The target is an HPr domain-containing protein from Bacillota.

Target sequence: MCSIMIQLHSIKELHSFIDIINEYPGSYEIAKGSYAVNAKSLMTLLSLDLSKPFKLIISSENADEVLNKIQPFILHE

Starting nanobody, numbered sequentially along its chain: QLQLVETGGGLVKPGGSLRLSCVVSGFTVSDYYMAWVRQAPGKELEWVSSILDREGDTYYEDSVKGRFTISTDNAKNTLYLQMSSLKPEDTAVYYCARINDNKGGSSFGIDHWGQGTQVTVSS

Predicted structure:
């Protein structure tokens, strides 16, 4: 299990992000206060305030591959 | 006033075809990401397809790929969903929606909905 901060700047980036994580098995969740919501659901992501960064929680054997592919969306501070 | 008005729903047999229309007023349909979203009885909203015609971007939910086609007609300011090889699982109310892709820090997501049109796939 690992977590990373994600920032998306457009609907096109949102679709690219969703397409990547949907290629891999495992659990992909977005932390929302005390709840976690499914990151593979476009309807769920569209209900969030995506103008702000969000925390992605990855529980997958493929975490390293996923992190490599979503590098363009990772918030670097 | 922004309006999205869906038409073209109805009863159709499995394997059949149907074309949904969403007539848009108050904005230019090709300037925004537009979407079809559906809700089957007793189920959550499910995104079906999205389009931004100006950039040629189209997206489909996996279960409808190869069966549904999203398109726009700019002369009529209208969004379409051509549905083929329809299955009973496609039975739902279909909504036309506008996605706000607001660069510059405002929230984005679905900001306008149509009233919905019923599609029923049944023998």
């Amino acid at each position: 299990m690992c977590s990373i901060m994600i920032q998306l700047h457009s609907i096109k980036e949102l679709h690219s992000f969703i397409d990547i994580i949907n290629e891999y098995p495992g659990s992909y969740e977005i932390a929302k206060g005390s709840y976690a919501v499914n990151a593979k659901s476009l309807m769920t992501l569209l209900s969030l305030d995506l103008s702000k960064p969000f925390k992605l929680i990855i529980s997958s054997e493929n975490a390293d591959e996923v992190l490599n592919k979503i590098q363009p969306f990772i918030l670097h501070e | 006033q922004l309006q999205l008005v869906e038409t073209g729903g109805g009863l159709v047999k499995p394997g059949g075809s149907l074309r949904l229309s969403c007539v848009v007023s108050g904005f230019t349909v090709s300037d925004y990401y537009m979407a079809w979203v559906r809700q089957a009885p007793g189920k959550e909203l499910e995104w079906v397809s999205s389009i931004l015609d100006r950039e040629g971007d189209t997206y489909y939910e996996d279960s409808v790929k190869g069966r549904f086609t999203i398109s726009t007609d700019n002369a009529k300011n209208t969004l379409y969903l051509q549905m083929s090889s329809l299955k009973p699982e496609d039975t739902a109310v279909y909504y036309c929606a506008r996605i706000n892709d607001n660069k510059g820090g405002s929230s984005f997501g679905i900001d306008h909905w149509g009233q919905g049109t019923q599609v029923t796939v049944s023998s």

All structures and effects on binding here are computed, and none has been tested experimentally.

## L52Q + S106G

Up, down or flat: where does predicted binding go after L52Q + S106G? Flat. Binder position 52, in CDR2, makes no lasting contact as either leucine or glutamine. In CDR3, Gly106 grazes the target's Ser51, where serine had no steady partner, while the binder's Ile110 loses touch with target Met43. The starting design remains the baseline.

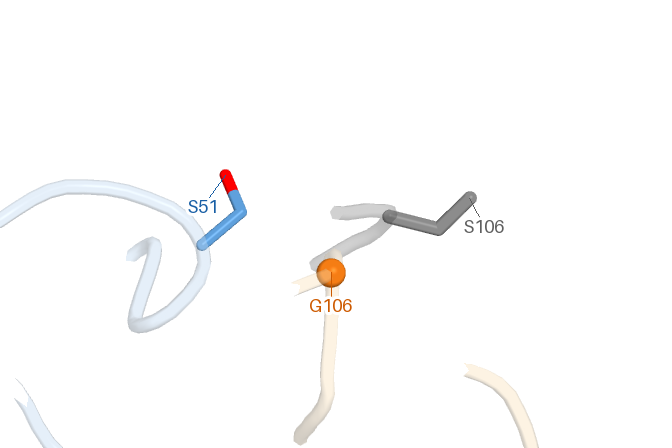
S106G beside target Ser51, with the old side chain in gray, the new residue in orange and the target in blue. The close-ups each come from a single predicted structure, whose polar contacts are dashed; a bond that most other predictions lack is treated as absent in the text.

## Y59N + S106Y

Is Y59N + S106Y modeled as a stronger binder than the baseline, or a weaker one? Far weaker, with no reliable bound structure. The binder's Tyr59 had rested against target His15, and asparagine may be too small to replace that ring. The added bulk at 106 could also be responsible.

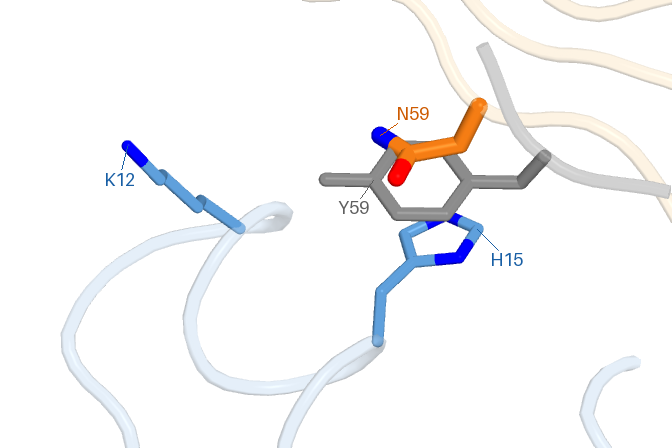
Y59N with target Lys12 and His15.

## D101I + F108E

True or false: D101I + F108E lowers predicted binding. False; it stays about level, though the binder shifts position. Ile101 loses aspartate's hydrogen bond to the backbone of target Ile11, but covers Ser10, Ile11 and Leu50, the patch Phe108 used to touch. Glu108 only skims target Leu46 and Ser47, and the binder's Gly109 gains a backbone hydrogen bond with Leu46. One hydrophobic group may be standing in for another. Neither mutation is kept.

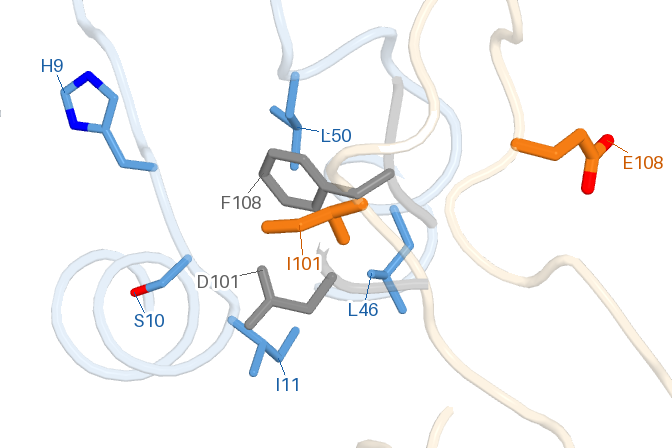
D101I + F108E near target Ser10, Ile11, Leu46 and Leu50, with the old binder laid onto the new pose.

## F108I + G109V

What's the verdict on F108I + G109V? Favorable: predicted binding improves, and this becomes the baseline. Ile108 keeps phenylalanine's contacts with target Ser10, Ile11 and Leu50 and adds Leu46, so a branched hydrocarbon seems to suit this mostly greasy patch. Gly109 had brushed Leu46, whereas Val109 has no steady partner. Elsewhere, the binder's Ser50 gains a hydrogen bond to target His15. Either mutation could be behind the gain.

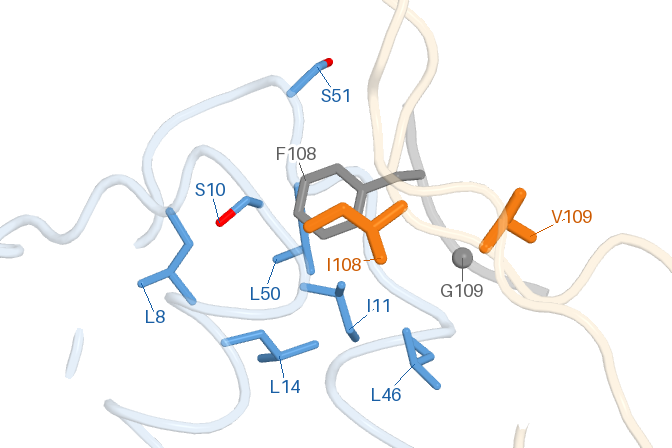
F108I + G109V with target residues including Ser10, Ile11, Leu46 and Leu50.

## D53E + I108G

Is D53E + I108G expected to enhance affinity or reduce it? To reduce it. Glycine gives up all of Ile108's packing for a glancing touch on target Leu48. The binder also loses the bond from Ser50 to target His15 and the contact from Ile110 to target Met43. CDR2 position 53 has no steady contact in either form, making the missing side chain at 108 the likelier cause.

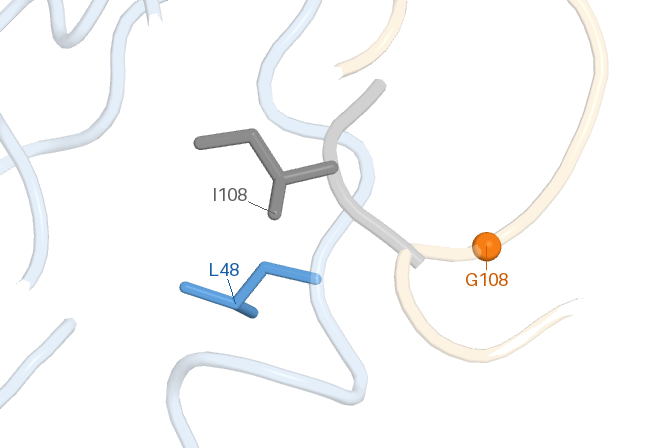
I108G and target Leu48, with the old binder superimposed on the new pose.

## I99L + I108F

How does I99L + I108F stack up against the baseline on predicted binding? Behind it. In CDR3, Leu99 keeps isoleucine's contact with target Ile11 and adds Leu46. Phe108 trades Leu46 for target His9 while holding Ser10, Ile11 and Leu50. Both swaps preserve hydrophobic character, and the contacts don't explain the decline.

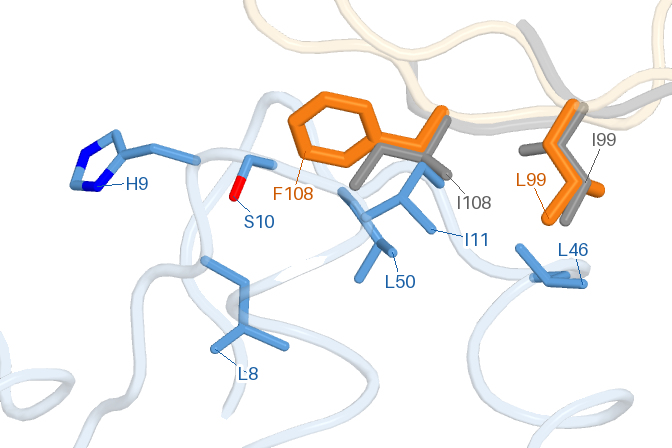
I99L + I108F among target His9, Ser10, Ile11, Leu46 and Leu50.

## N100V + S106G

Does modeled binding go up, go down or stay flat after N100V + S106G? Up, and both mutations join the baseline. Neither old residue had a steady contact. Now Val100 grazes target Ile11, and Gly106 pairs its backbone with that of target Ser51 through a hydrogen bond. The binder's Tyr33 and Ser50 settle against target His15 and its Ile108 reaches target Leu14, although its Asp101 loses the Ser10 contact and the bond to Ile11.

Glycine may let the loop approach more closely. But S106G brought no gain alongside L52Q, so any benefit seems to depend on the surrounding sequence.

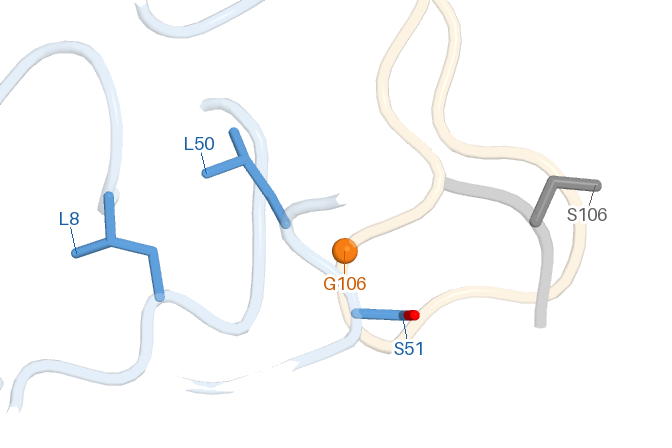
S106G near target Leu8, Leu50 and Ser51, with the old binder laid onto the new pose.

## Y59L + G105K + G106I

Which better describes Y59L + G105K + G106I, a stronger predicted binder or a weaker one? A much weaker one, which cannot be placed confidently on the target. In the baseline, Tyr59 lies against target His15 and Asp19, Gly105 brushes target Ser51, and Gly106 bonds to it. Losing the ring could hurt, as could crowding the loop with two large side chains.

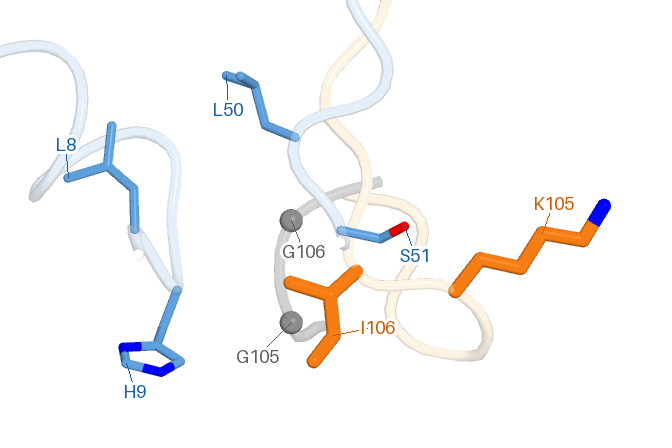
G105K + G106I beside target Leu8, His9, Leu50 and Ser51.

## D101I + G106M

True or false: with D101I + G106M, the design is predicted to bind less well than the baseline. True, by a wide margin, and no convincing complex emerges. Asp101 had touched target Ile11, and Gly106 had bonded to target Ser51. Since D101I was tolerated in an earlier variant, suspicion falls on methionine, which may not fit where the two backbones meet.

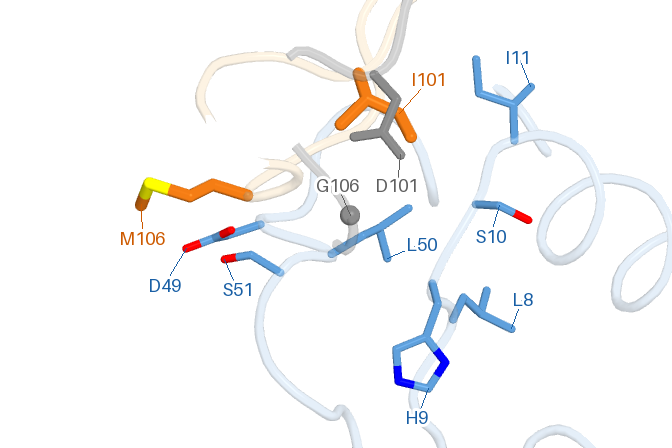
D101I + G106M laid onto the earlier design's pose, near target Ser10, Ile11, Leu50 and Ser51.

## D57E + I108W

What's the call on D57E + I108W? Unfavorable, with far weaker computed binding. In CDR2, Glu57 preserves aspartate's salt bridge to target Lys12 and also leans against it. Trp108 keeps target Ser10, Ile11 and Leu14, drops Leu46, and spreads over Leu8, His9 and Leu50. The binder's Tyr33 gains a hydrogen bond to the Lys12 backbone, while its Asp101 leaves Ile11. These contacts don't account for so large a drop: touching more of the target need not mean fitting it better.

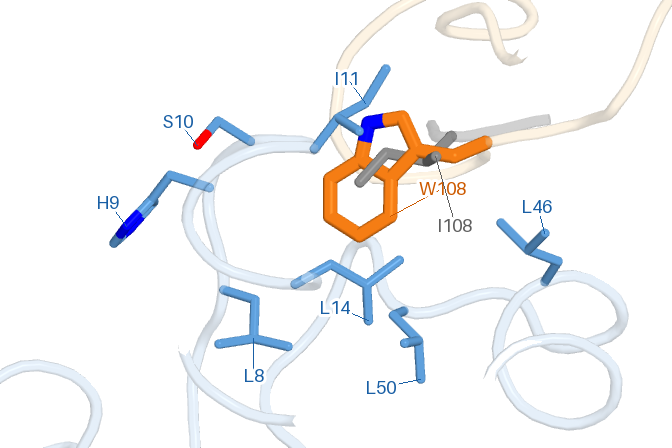
I108W surrounded by target Leu8, His9, Ser10, Ile11, Leu14, Leu46 and Leu50.

## D57K + Y59N + I110Y

Should we expect D57K + Y59N + I110Y to raise affinity or lower it? To lower it sharply; no dependable binding arrangement is found. Lys57 puts a positive charge where aspartate paired with target Lys12, which probably brings repulsion. Asn59 removes the ring from target His15 and Asp19, and Tyr110 replaces a compact CDR3 contact on target Leu46. Any of these could contribute.

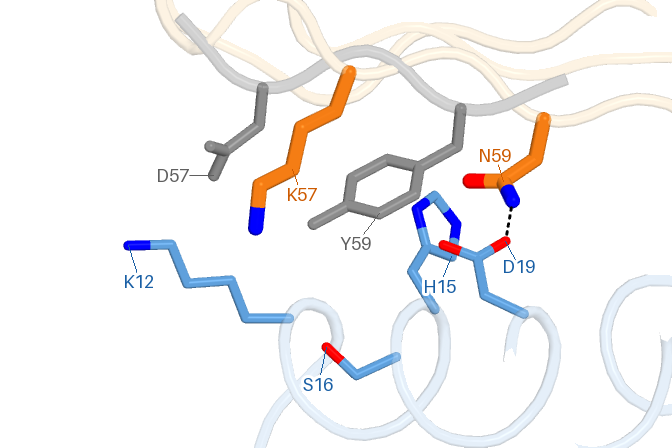
D57K + Y59N with target Lys12, His15, Ser16 and Asp19.

## Y33V + D57P + Y59W

Up, down or flat for predicted binding with Y33V + D57P + Y59W? Far down, leaving the binder's placement uncertain. Tyr33, in CDR1, had covered target Ile11, Lys12 and His15, a span valine is unlikely to match. Proline cannot form Asp57's salt bridge to Lys12, and tryptophan may be too large for Tyr59's place on His15 and Asp19. All three face the same target helix, and their effects can't be separated.

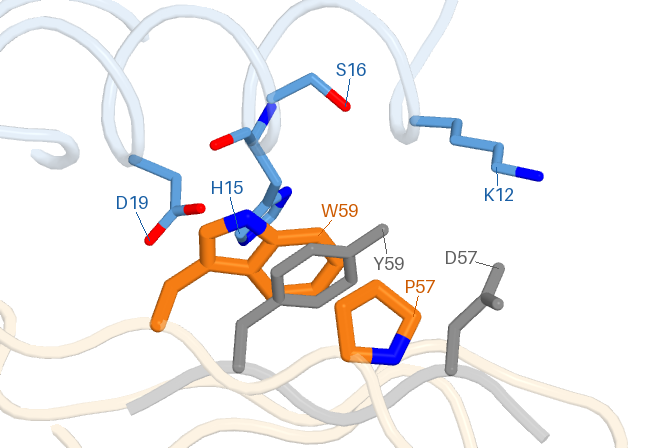
D57P + Y59W beside target Lys12, His15, Ser16 and Asp19.

## Y59H + D101Y

Does Y59H + D101Y make a stronger or a weaker modeled binder? A weaker one. His59 retains tyrosine's contacts with target His15 and Asp19 and even adds a hydrogen bond to Asp19. Tyr101, though larger than aspartate, only grazes target Ile11, where aspartate had packed. A smaller ring can evidently hold the position at 59, but either mutation could carry the cost.

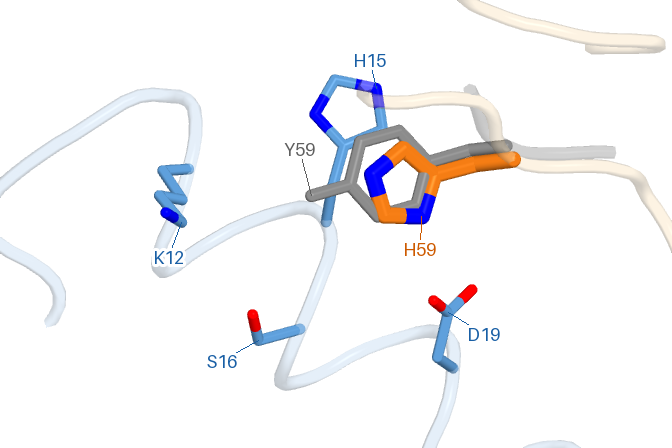
Y59H with target Lys12, His15, Ser16 and Asp19.

## Y33W + G105S + I110Y

True or false: Y33W + G105S + I110Y weakens predicted binding. True, and greatly. Trp33 covers target Ile11, Lys12 and His15 as tyrosine did, and Ser105 brushes target Ser51 as glycine did. Tyr110 keeps target Leu46 and adds Met43. The binder's Tyr59 also gains a hydrogen bond to target Ser16, and its Asp62 meets target Asn22. Nothing in these contacts explains the loss.

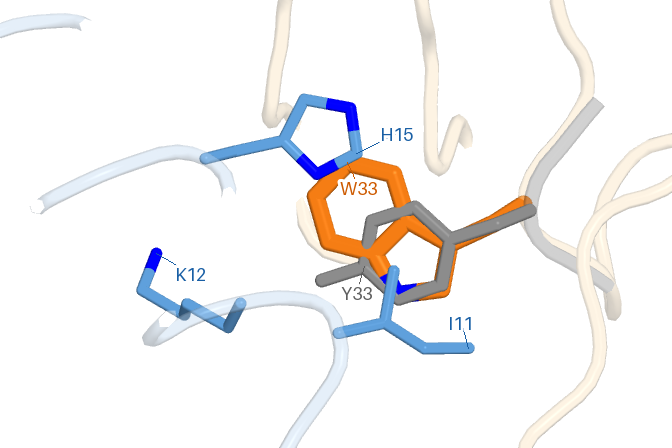
Y33W against target Ile11, Lys12 and His15.

## Y59N + G106V

What's the verdict on Y59N + G106V? Strongly unfavorable for predicted binding, with no trustworthy pose. The variant removes the binder's ring from target His15 and Asp19 and puts a branched side chain where Gly106 bonded to target Ser51. It echoes Y59N + S106Y, and again leaves open how much each position matters.

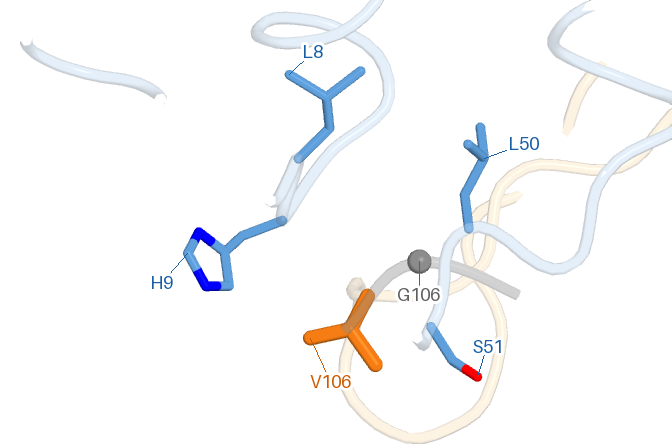
G106V superimposed on the earlier design's pose, near target Leu8, His9, Leu50 and Ser51.

## Y33W + L52Q + I108F

Is Y33W + L52Q + I108F expected to be affinity-enhancing or affinity-reducing? Enhancing, and it becomes the baseline. Trp33 presents a broader ring to the same target residues, Ile11, Lys12 and His15. Phe108 gives up target Leu46 but adds Leu8 and Leu50 to Ser10, Ile11 and Leu14. Position 52 still has no steady contact. The binder's Asp57 now nestles against target Lys12, and its Tyr59 hydrogen-bonds to target Ser16.

Fuller aromatic packing around Ile11 is a plausible reason. Yet Y33W and I108F each appeared in a variant that fell behind, so the credit belongs to the combination.

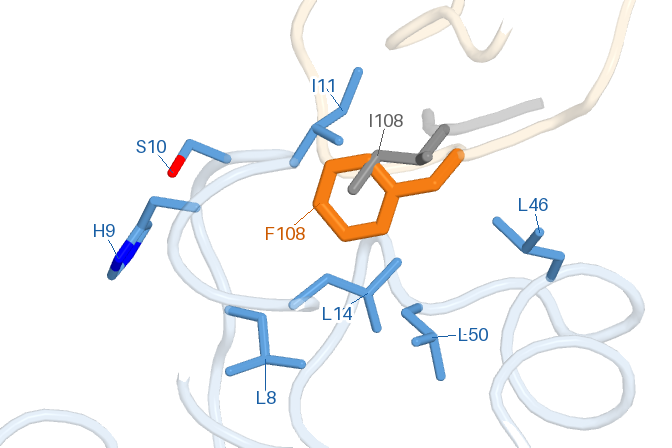
I108F among target Leu8, Ser10, Ile11, Leu14, Leu46 and Leu50.

## W33D + G105T

How does W33D + G105T compare with the baseline on computed binding? Far behind, without a credible bound structure. A small, charged aspartate is probably a poor substitute for the ring spanning target Ile11, Lys12 and His15, even with a lysine nearby. Threonine may also disturb the loop where Gly105 grazed target Ser51.

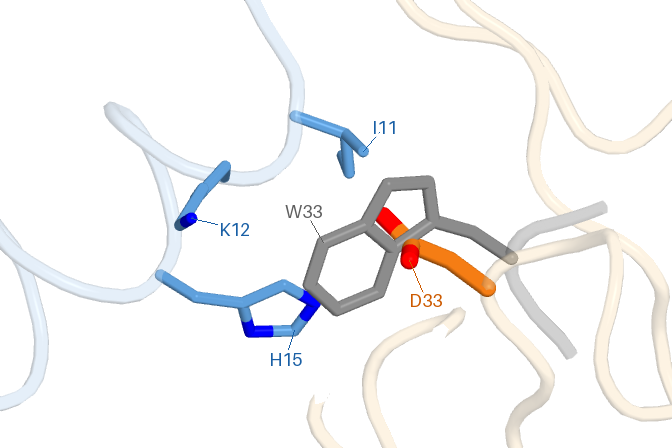
W33D with target Ile11, Lys12 and His15.

## D101I + F108G

Is predicted binding up, down or flat after D101I + F108G? Steeply down. Ile101 touches target Ile11 just as aspartate did, but Gly108 replaces phenylalanine's broad packing with faint contacts to target Ile11, Leu14, Leu45 and Leu46. The binder's Ile99 picks up Leu46, while its Gly106 loses the bond to target Ser51. Uncovering the hydrophobic patch is the likelier cause.

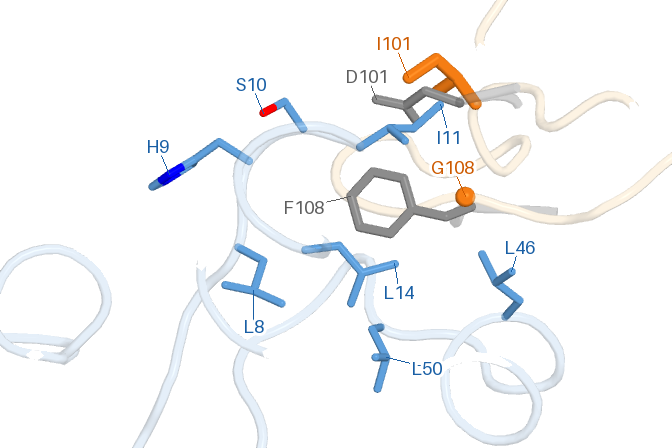
D101I + F108G near target Leu8, Ser10, Ile11, Leu14, Leu46 and Leu50.

## What this target wants from a binder

The best design overall is the Y33W + L52Q + I108F variant, predicted to bind far better than the start, with a confidently modeled interface. Because position 108 returns to phenylalanine, its net changes are Y33W + L52Q + N100V + S106G + G109V.

Final sequence: QLQLVETGGGLVKPGGSLRLSCVVSGFTVSDYWMAWVRQAPGKELEWVSSIQDREGDTYYEDSVKGRFTISTDNAKNTLYLQMSSLKPEDTAVYYCARIVDNKGGGSFVIDHWGQGTQVTVSS

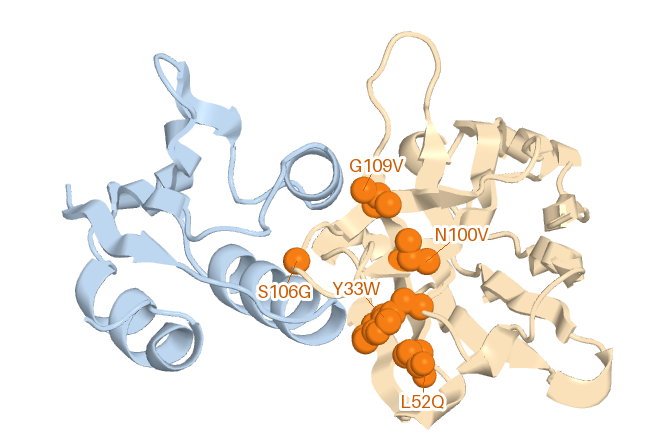
The whole final complex, with the target in pale blue, the binder in pale orange and side chains that differ from the start as orange spheres.

Along the target helix from Ile11 to Asp19, the predictions favor rings supported by polar partners. On the binder, that means tryptophan or tyrosine at 33, tyrosine at 59, Asp57 opposite target Lys12, Ser50 bonding to target His15, and Lys65 pairing with target Asp19. The binder's hydrophobic framework residues Val37, Leu45, Trp47 and Trp113 gather around target Met43, though none is varied here.

In CDR3, the predictions favor phenylalanine or isoleucine at 108, depending on the rest of the sequence, to cover the patch around target Ile11 and Leu14. They also favor glycine at 106 for the backbone bond to target Ser51, and keeping the isoleucines at 99 and 110 against target Ile11 and Leu46.

They argue against bulk at 106, tyrosine at 110, glycine or tryptophan at 108, losing the ring at 33, and replacing Asp57 or Tyr59. Each of those changes comes paired with others, so these are inferred preferences, best applied with the rest of the binder in mind.